The starting design is a 78-residue minibinder that rests a strand and a helix against its target, bacterial thioredoxin, a small redox protein. The structures and binding effects described here are all computed, and none has been measured.

Target sequence: MAQPFAVTTETFENEVLKSDVPVLVDFWASWCAPCRQVAPVMDEIAAEYDGAVKVAKVDVDAESALAGHFGISSIPTIALFEPGEQPKAVVGALPKEMVESAFELDRFSKK

Starting binder: MSIEEAKKLARKKKRELKEKLPEFSAILEFEEEDGKLSLTVYVEFKGIKLSASGRKNAVEKFFEQLENFAREIKEKYQ

Computed backbone of the complex, before any changes:
Amino acid sequence: MAQPFAVTTETFENEVLKSDVPVLVDFWASWCAPCRQVAPVMDEIAAEYDGAVKVAKVDVDAESALAGHFGISSIPTIALFEPGEQPKAVVGALPKEMVESAFELDRFSKK
Amino acid sequence: MSIEEAKKLARKKKRELKEKLPEFSAILEFEEEDGKLSLTVYVEFKGIKLSASGRKNAVEKFFEQLENFAREIKEKYQ
């Protein structure tokens, strides 16, 4: 069963940008209570979309250069990286159904 | 900026958010640890709850990003 995996500044290009499947990235930090609220949602998505969408986590304190590159000032920020597409992002902890709707995730596994 | 200056700015930004988006309720909470300030804002619109956190050195950017997303929620679910 797939689970969210940690990504660093050094692994981001290969694991996210060069991924053959879409990657949903959770930008988070340990001091962020809403980040802890959304973590179970991201766990559920990783398991449900196994093989179709990957879920990555980026600790913005450990990976400050990467977070700075994307201009992350509000967390959680959840961003979808699709092959050949510009990334799309949402800000804040949201219910699972709203995360799925925001990124139209039903395109990938439930059909 | 100092922690107290950041808190004053955050309270001002929350008031501005309520003025711009009166349909949203908003609660602002602060947490201090090791001389660092974090803030969390909880908003609700028509039963839809969202929350986000930021640091004192990014209060303006934090509220800008939060407001932008709140407007997207309003547009989609009004």

The binder's third strand pairs with the target backbone, Ser51 hydrogen bonding to target Ala93 and Ser53 to target Ile75. Binder Ser38, Ser53 and Arg55 gather around target Trp31, while binder Ile48 and Leu50 meet target Met98 and Leu94. The binder's second helix runs from the target's Ser73 loop, past Val90 and Val91, to Met98 and Ser101. Each design below makes one substitution in the parent, the best binder so far.

Changing tyrosine 77 to serine gives a design predicted to bind the target less readily. The tyrosine, at the end of the second helix, lies against target Met98, whereas serine finds no lasting partner. Aromatic rings sit well against methionine, and serine is probably too short to replace one. Tyr77 stays.

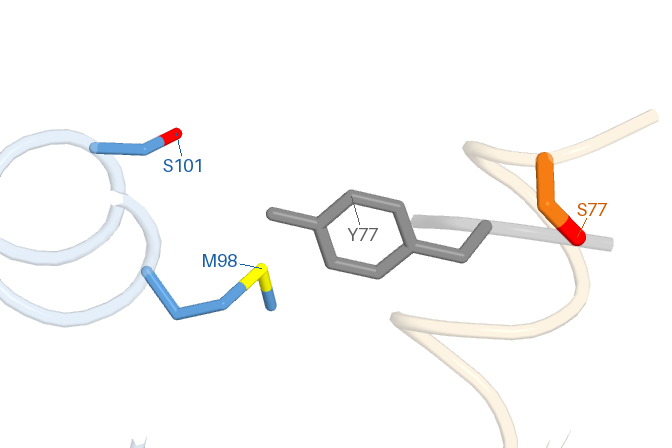
Tyrosine 77 to serine beside target Met98 and Ser101, with the old side chain in gray, the new one in orange and target residues in blue. Dashes in these pictures mark polar contacts in a single prediction; the text counts only contacts that most of the models share.

Given glutamate 67 to serine, the model expects improved binding. Neither residue at this second-helix position keeps contact with the target. Elsewhere, binder Leu50 picks up target Gly92, while hydrogen bonds from the binder's Phe62 backbone and Gln65 to target Ser74 drop away. These shifts do not readily explain the gain. The Ser67 design becomes the parent.

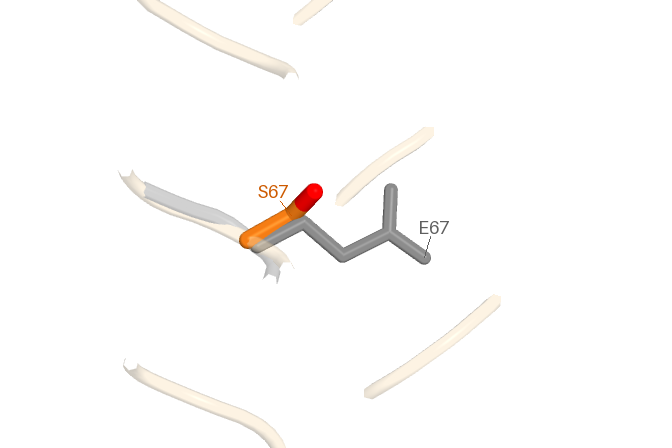
Glutamate 67 to serine, with no target residue near enough to draw.

Lysine 49 to glutamate, on the third strand, seems to diminish predicted affinity. Both side chains only graze target Ala93, Leu94 and Pro95. Reversing the charge may matter, but the contacts offer no explanation, and the parent keeps its lysine.

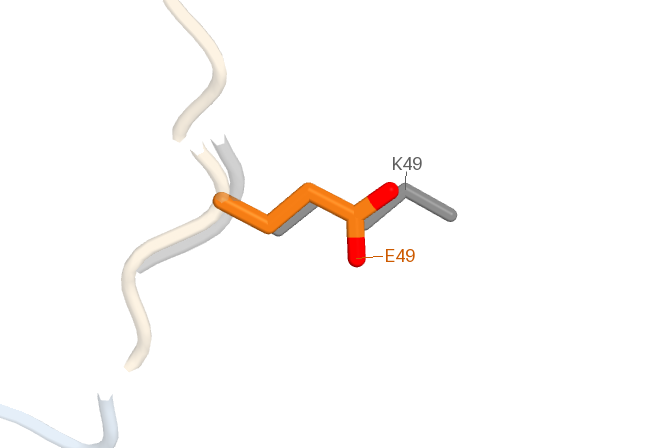
Lysine 49 to glutamate, with no target residue close enough to be shown.

With serine 53 to arginine in place, the binder is predicted to fall far short of the parent. Ser53 nestles against target Trp31 and Cys32 while its backbone pairs with Ile75. With arginine, the model cannot place the binder reliably. A plausible reading is that so long a side chain has no room where the backbones meet. Serine is retained.

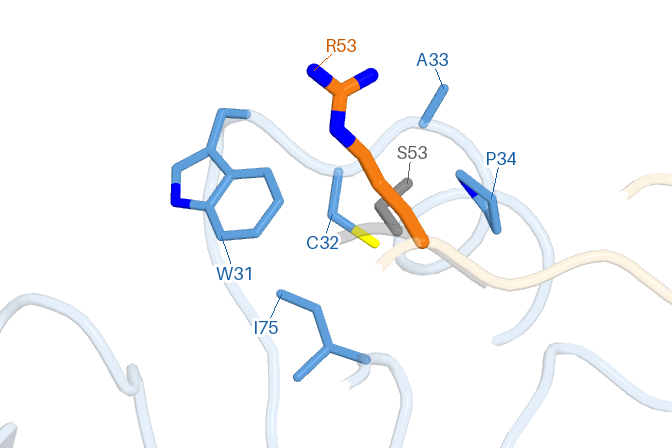
Serine 53 to arginine, with target Trp31, Cys32, Pro34 and Ile75.

After alanine 58 to serine, the design is expected to bind about as before. This residue sits in the loop leading into the second helix and only brushes target Ser73 in either form. The added hydroxyl finds no steady hydrogen bond across the interface, and the parent is unchanged.

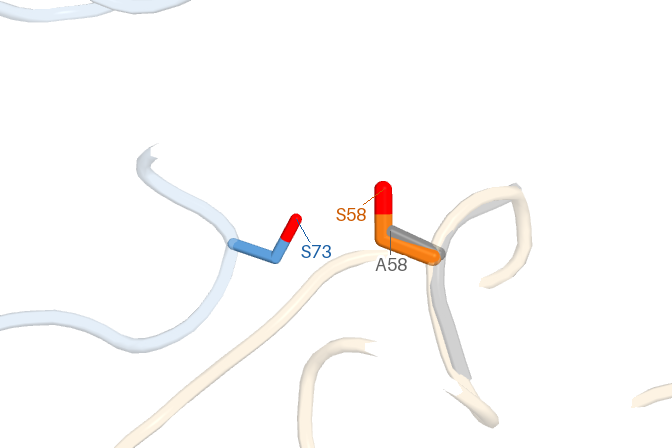
Alanine 58 to serine next to target Ser73.

For arginine 55 to asparagine, the model expects greatly diminished binding. Arg55, on the third strand, lies against target Trp31, and asparagine loses touch with the target. Arginine's long chain and flat, charged tip suit the face of a tryptophan ring, which the shorter amide probably cannot reach. Arg55 stays.

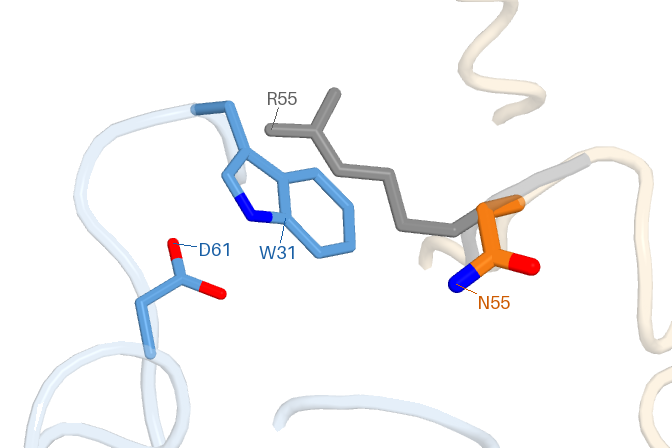
Arginine 55 to asparagine, with target Trp31 and Asp61.

Serine 51 to threonine seems to cut predicted affinity sharply. Threonine preserves the contact with target Pro34 and the backbone pairing with Ala93, but loses serine's hydrogen bond to target Gln37. Its extra methyl group may turn the hydroxyl away. Binder Ser53 gains contact with Pro34, and the hydrogen bonds from binder Phe62 and Gln65 to target Ser74 return, evidently without compensating. The substitution is dropped.

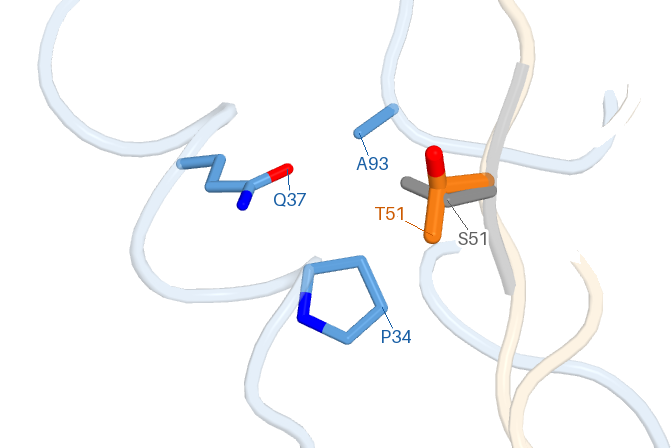
Serine 51 to threonine among target Pro34, Gln37 and Ala93.

With lysine 76 to phenylalanine, the modelled binder appears to underperform the parent. The lysine, near the end of the second helix, hydrogen bonds to target Ser101. Phenylalanine still touches that serine but cannot make the bond, suggesting that simple contact is a poor trade for a polar partner here. Lysine remains.

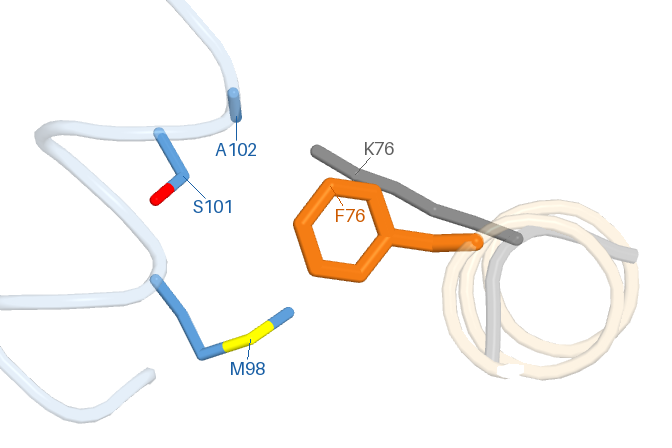
Lysine 76 to phenylalanine, with target Met98, Ser101 and Ala102.

Changing lysine 76 to asparagine yields a design predicted to bind less readily. Asparagine makes no sustained contact with the target, and neighboring binder Tyr77 comes away from target Met98. Taken with the phenylalanine result, this suggests that the position needs both reach and a hydrogen bond donor. The parent keeps Lys76.

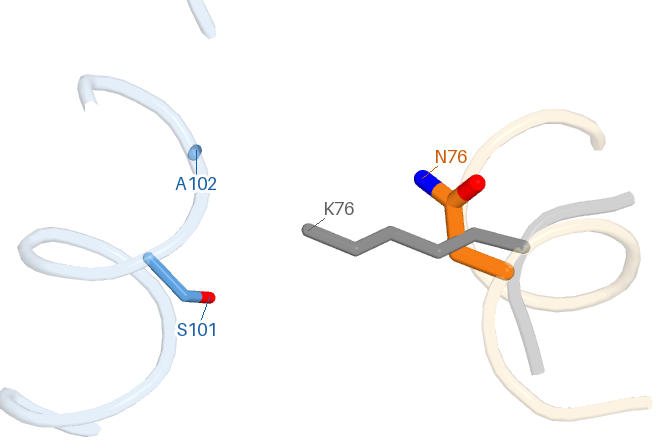
Lysine 76 to asparagine, with target Ser101 and Ala102.

Given glutamine 65 to serine, the model expects weaker binding. From the second helix, Gln65 hydrogen bonds to the backbone of target Gly71, Ser73 and Ser74. Serine merely skims Ser73, Ser74 and Val91, and is presumably too short to bridge the gap. Nearby, the binder's Phe62 backbone regains its bond to Ser74, and binder Phe69 trades target Leu94 for Ala89. Gln65 is kept.

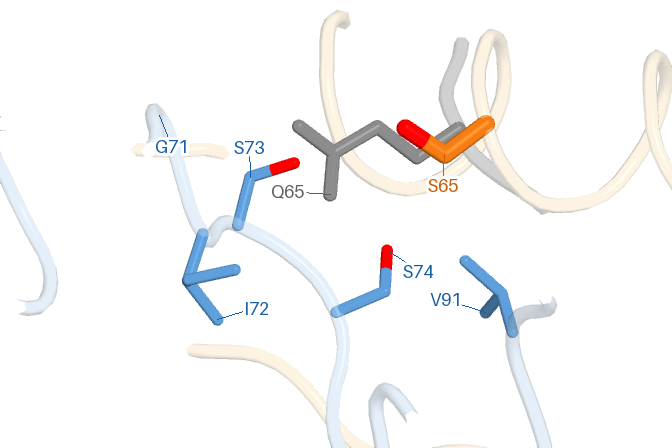
Glutamine 65 to serine, with target Gly71, Ser73, Ser74 and Val91.

Glycine 54 to tyrosine, on the third strand, seems to lower computed affinity by a wide margin. Glycine makes only glancing contact with target Trp31 and Ser73. Tyrosine settles on target Ser74, while binder Phe62 loses that residue, Leu50 leaves target Gly92, and Gln65 loses its bond to target Gly71. There are gains too, including a salt bridge from binder Arg55 to target Asp61, but the ring probably disturbs a close fit. Glycine stays.

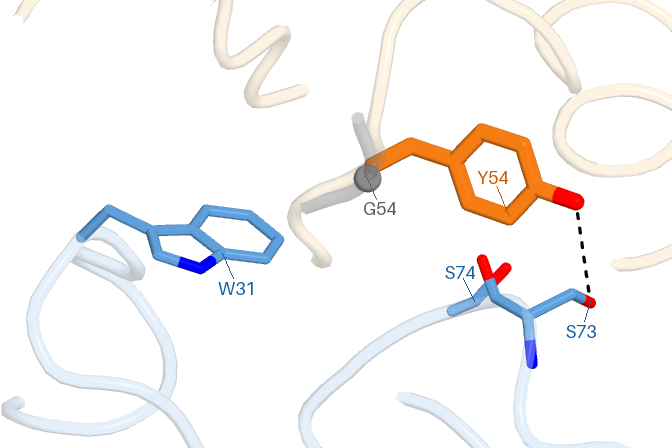
Glycine 54 to tyrosine, with target Trp31, Ser73 and Ser74.

With alanine 58 to glycine in place, the binder is predicted to outbind the parent. Where alanine hardly reached target Ser73, the glycine backbone hydrogen bonds to Ser73 and Ser74, including a direct link to the Ser74 backbone. Glycine can adopt shapes that are unfavorable for alanine and serine, which may let the loops draw together. The pose shifts as well: binder Ile48 moves from target Met98 to Pro95, Leu50 from target Gly92 to Met98, and Phe62 from target Ser74 to Val91. Gly58 joins Ser67 in the parent.

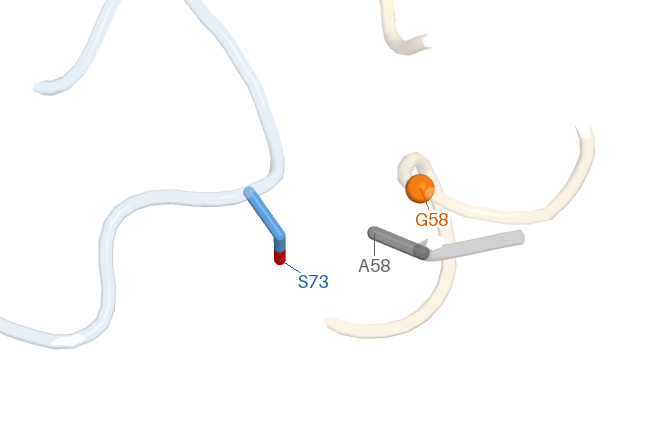
Alanine 58 to glycine near target Ser73, with the old binder laid onto the new pose.

Phenylalanine 69 to glutamine, in the second helix, seems to enhance predicted affinity. In the parent, the ring rests on target Leu94 and Met98. Glutamine instead lies along target Val90 and Val91 and hydrogen bonds to the Val91 backbone. The likely lesson is that a strand of hydrophobic residues still offers polar backbone groups for an amide to satisfy. Binder Ile48 and Leu50 return to target Met98 and Gly92, and Gly58 gives up its bond to target Ser73. Gln69 is carried forward.

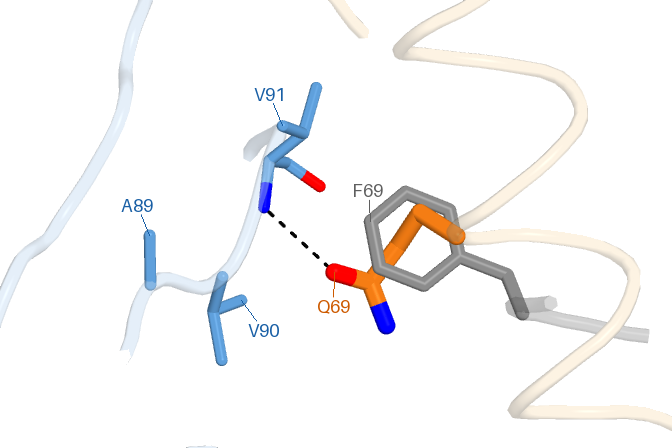
Phenylalanine 69 to glutamine beside target Ala89, Val90 and Val91, with the old binder laid onto the new pose.

With phenylalanine 62 to aspartate, the design is predicted to bind far less readily. Phe62, early in the second helix, covers target Ser73 and Ser74. Aspartate touches and hydrogen bonds to Ser74 but leaves Ser73. That bond probably cannot repay the loss of the ring's broad surface and the cost of partly burying a charge. Phe62 remains.

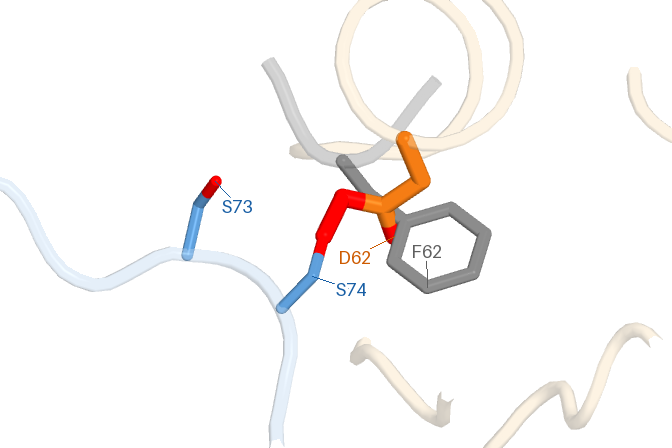
Phenylalanine 62 to aspartate, with target Ser73 and Ser74.

Given lysine 61 to arginine, the model expects essentially unaltered binding. Both residues lean on target Ser73 from the second helix, and either long, positive side chain seems able to do the job. The parent keeps lysine.

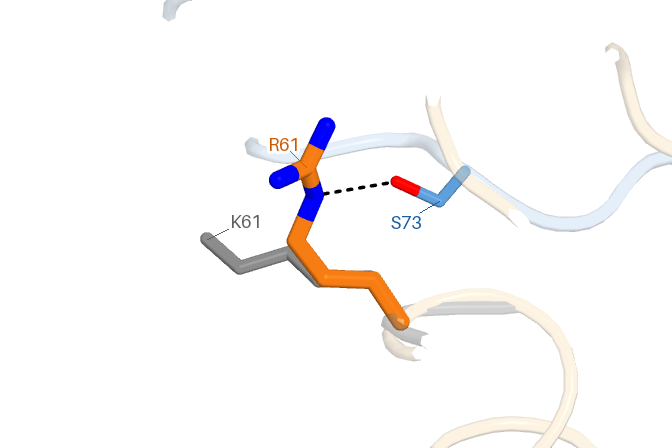
Lysine 61 to arginine next to target Ser73.

Serine 53 to valine seems to reduce predicted affinity greatly. Valine retains the contacts with target Trp31 and Cys32 and the backbone pairing with Ile75, and also reaches Pro34. Around it, however, binder Ser38 loses Trp31, Phe62 loses target Ser73, and the bond to the target Gly71 backbone passes from binder Gln65 to Lys61. As with arginine, the site appears intolerant of added bulk, though the missing hydroxyl could also matter. Ser53 stays.

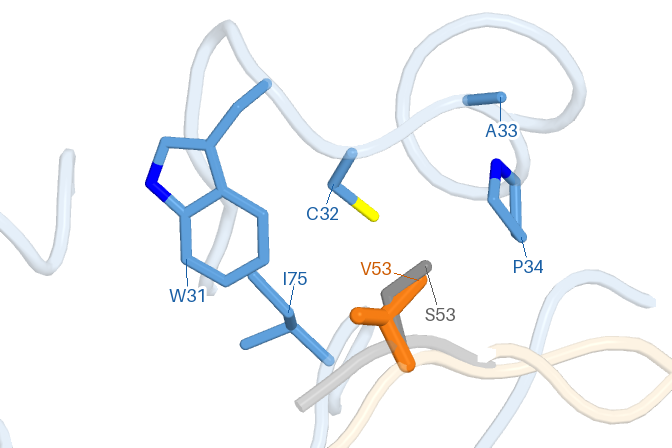
Serine 53 to valine, with target Trp31, Cys32, Pro34 and Ile75.

The best design overall combines glutamate 67 to serine, alanine 58 to glycine and phenylalanine 69 to glutamine. It is predicted to bind far better than the starting design, and the model is confident in its interface.

Final binder: MSIEEAKKLARKKKRELKEKLPEFSAILEFEEEDGKLSLTVYVEFKGIKLSASGRKNGVEKFFEQLSNQAREIKEKYQ

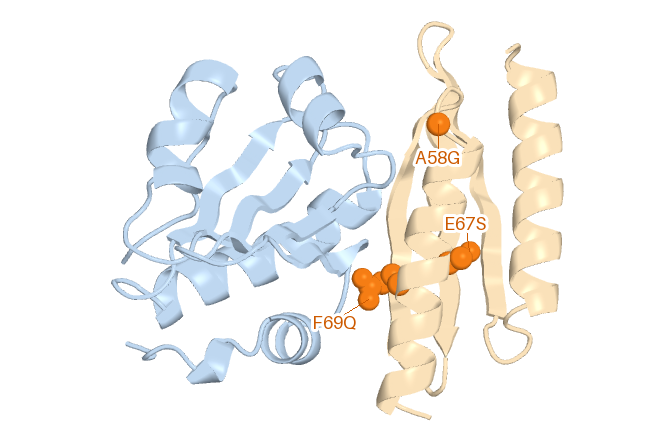
The whole final complex, with the target in pale blue, the binder in pale orange and the side chains that differ from the start as orange spheres.

Against this thioredoxin, the predictions favor a binder strand that pairs closely with the backbone of target Ile75 and Ala93. Small residues suit that strand: serine at 51, where it bonds to target Gln37, serine at 53 and glycine at 54. Position 55 instead benefits from the reach of arginine toward target Trp31. In the following loop, glycine at 58 is preferred to alanine or serine.

Along the binder helix, the predictions favor lysine or arginine at 61, an aromatic ring at 62 over target Ser73 and Ser74, and glutamines at 65 and 69 to hydrogen bond with the target backbone. Lys76 supplies a long polar partner for target Ser101, and Tyr77 joins binder Ile48 and Ile73 around target Met98. Serine at 67 and lysine at 49 are each preferred to glutamate, for reasons the contacts leave open. The changes to avoid are adding bulk at 51, 53 or 54, putting aspartate at 62, and shortening the side chains at 55, 65, 76 or 77. A new contact is no guarantee of better predicted binding when it comes at the expense of those already in place.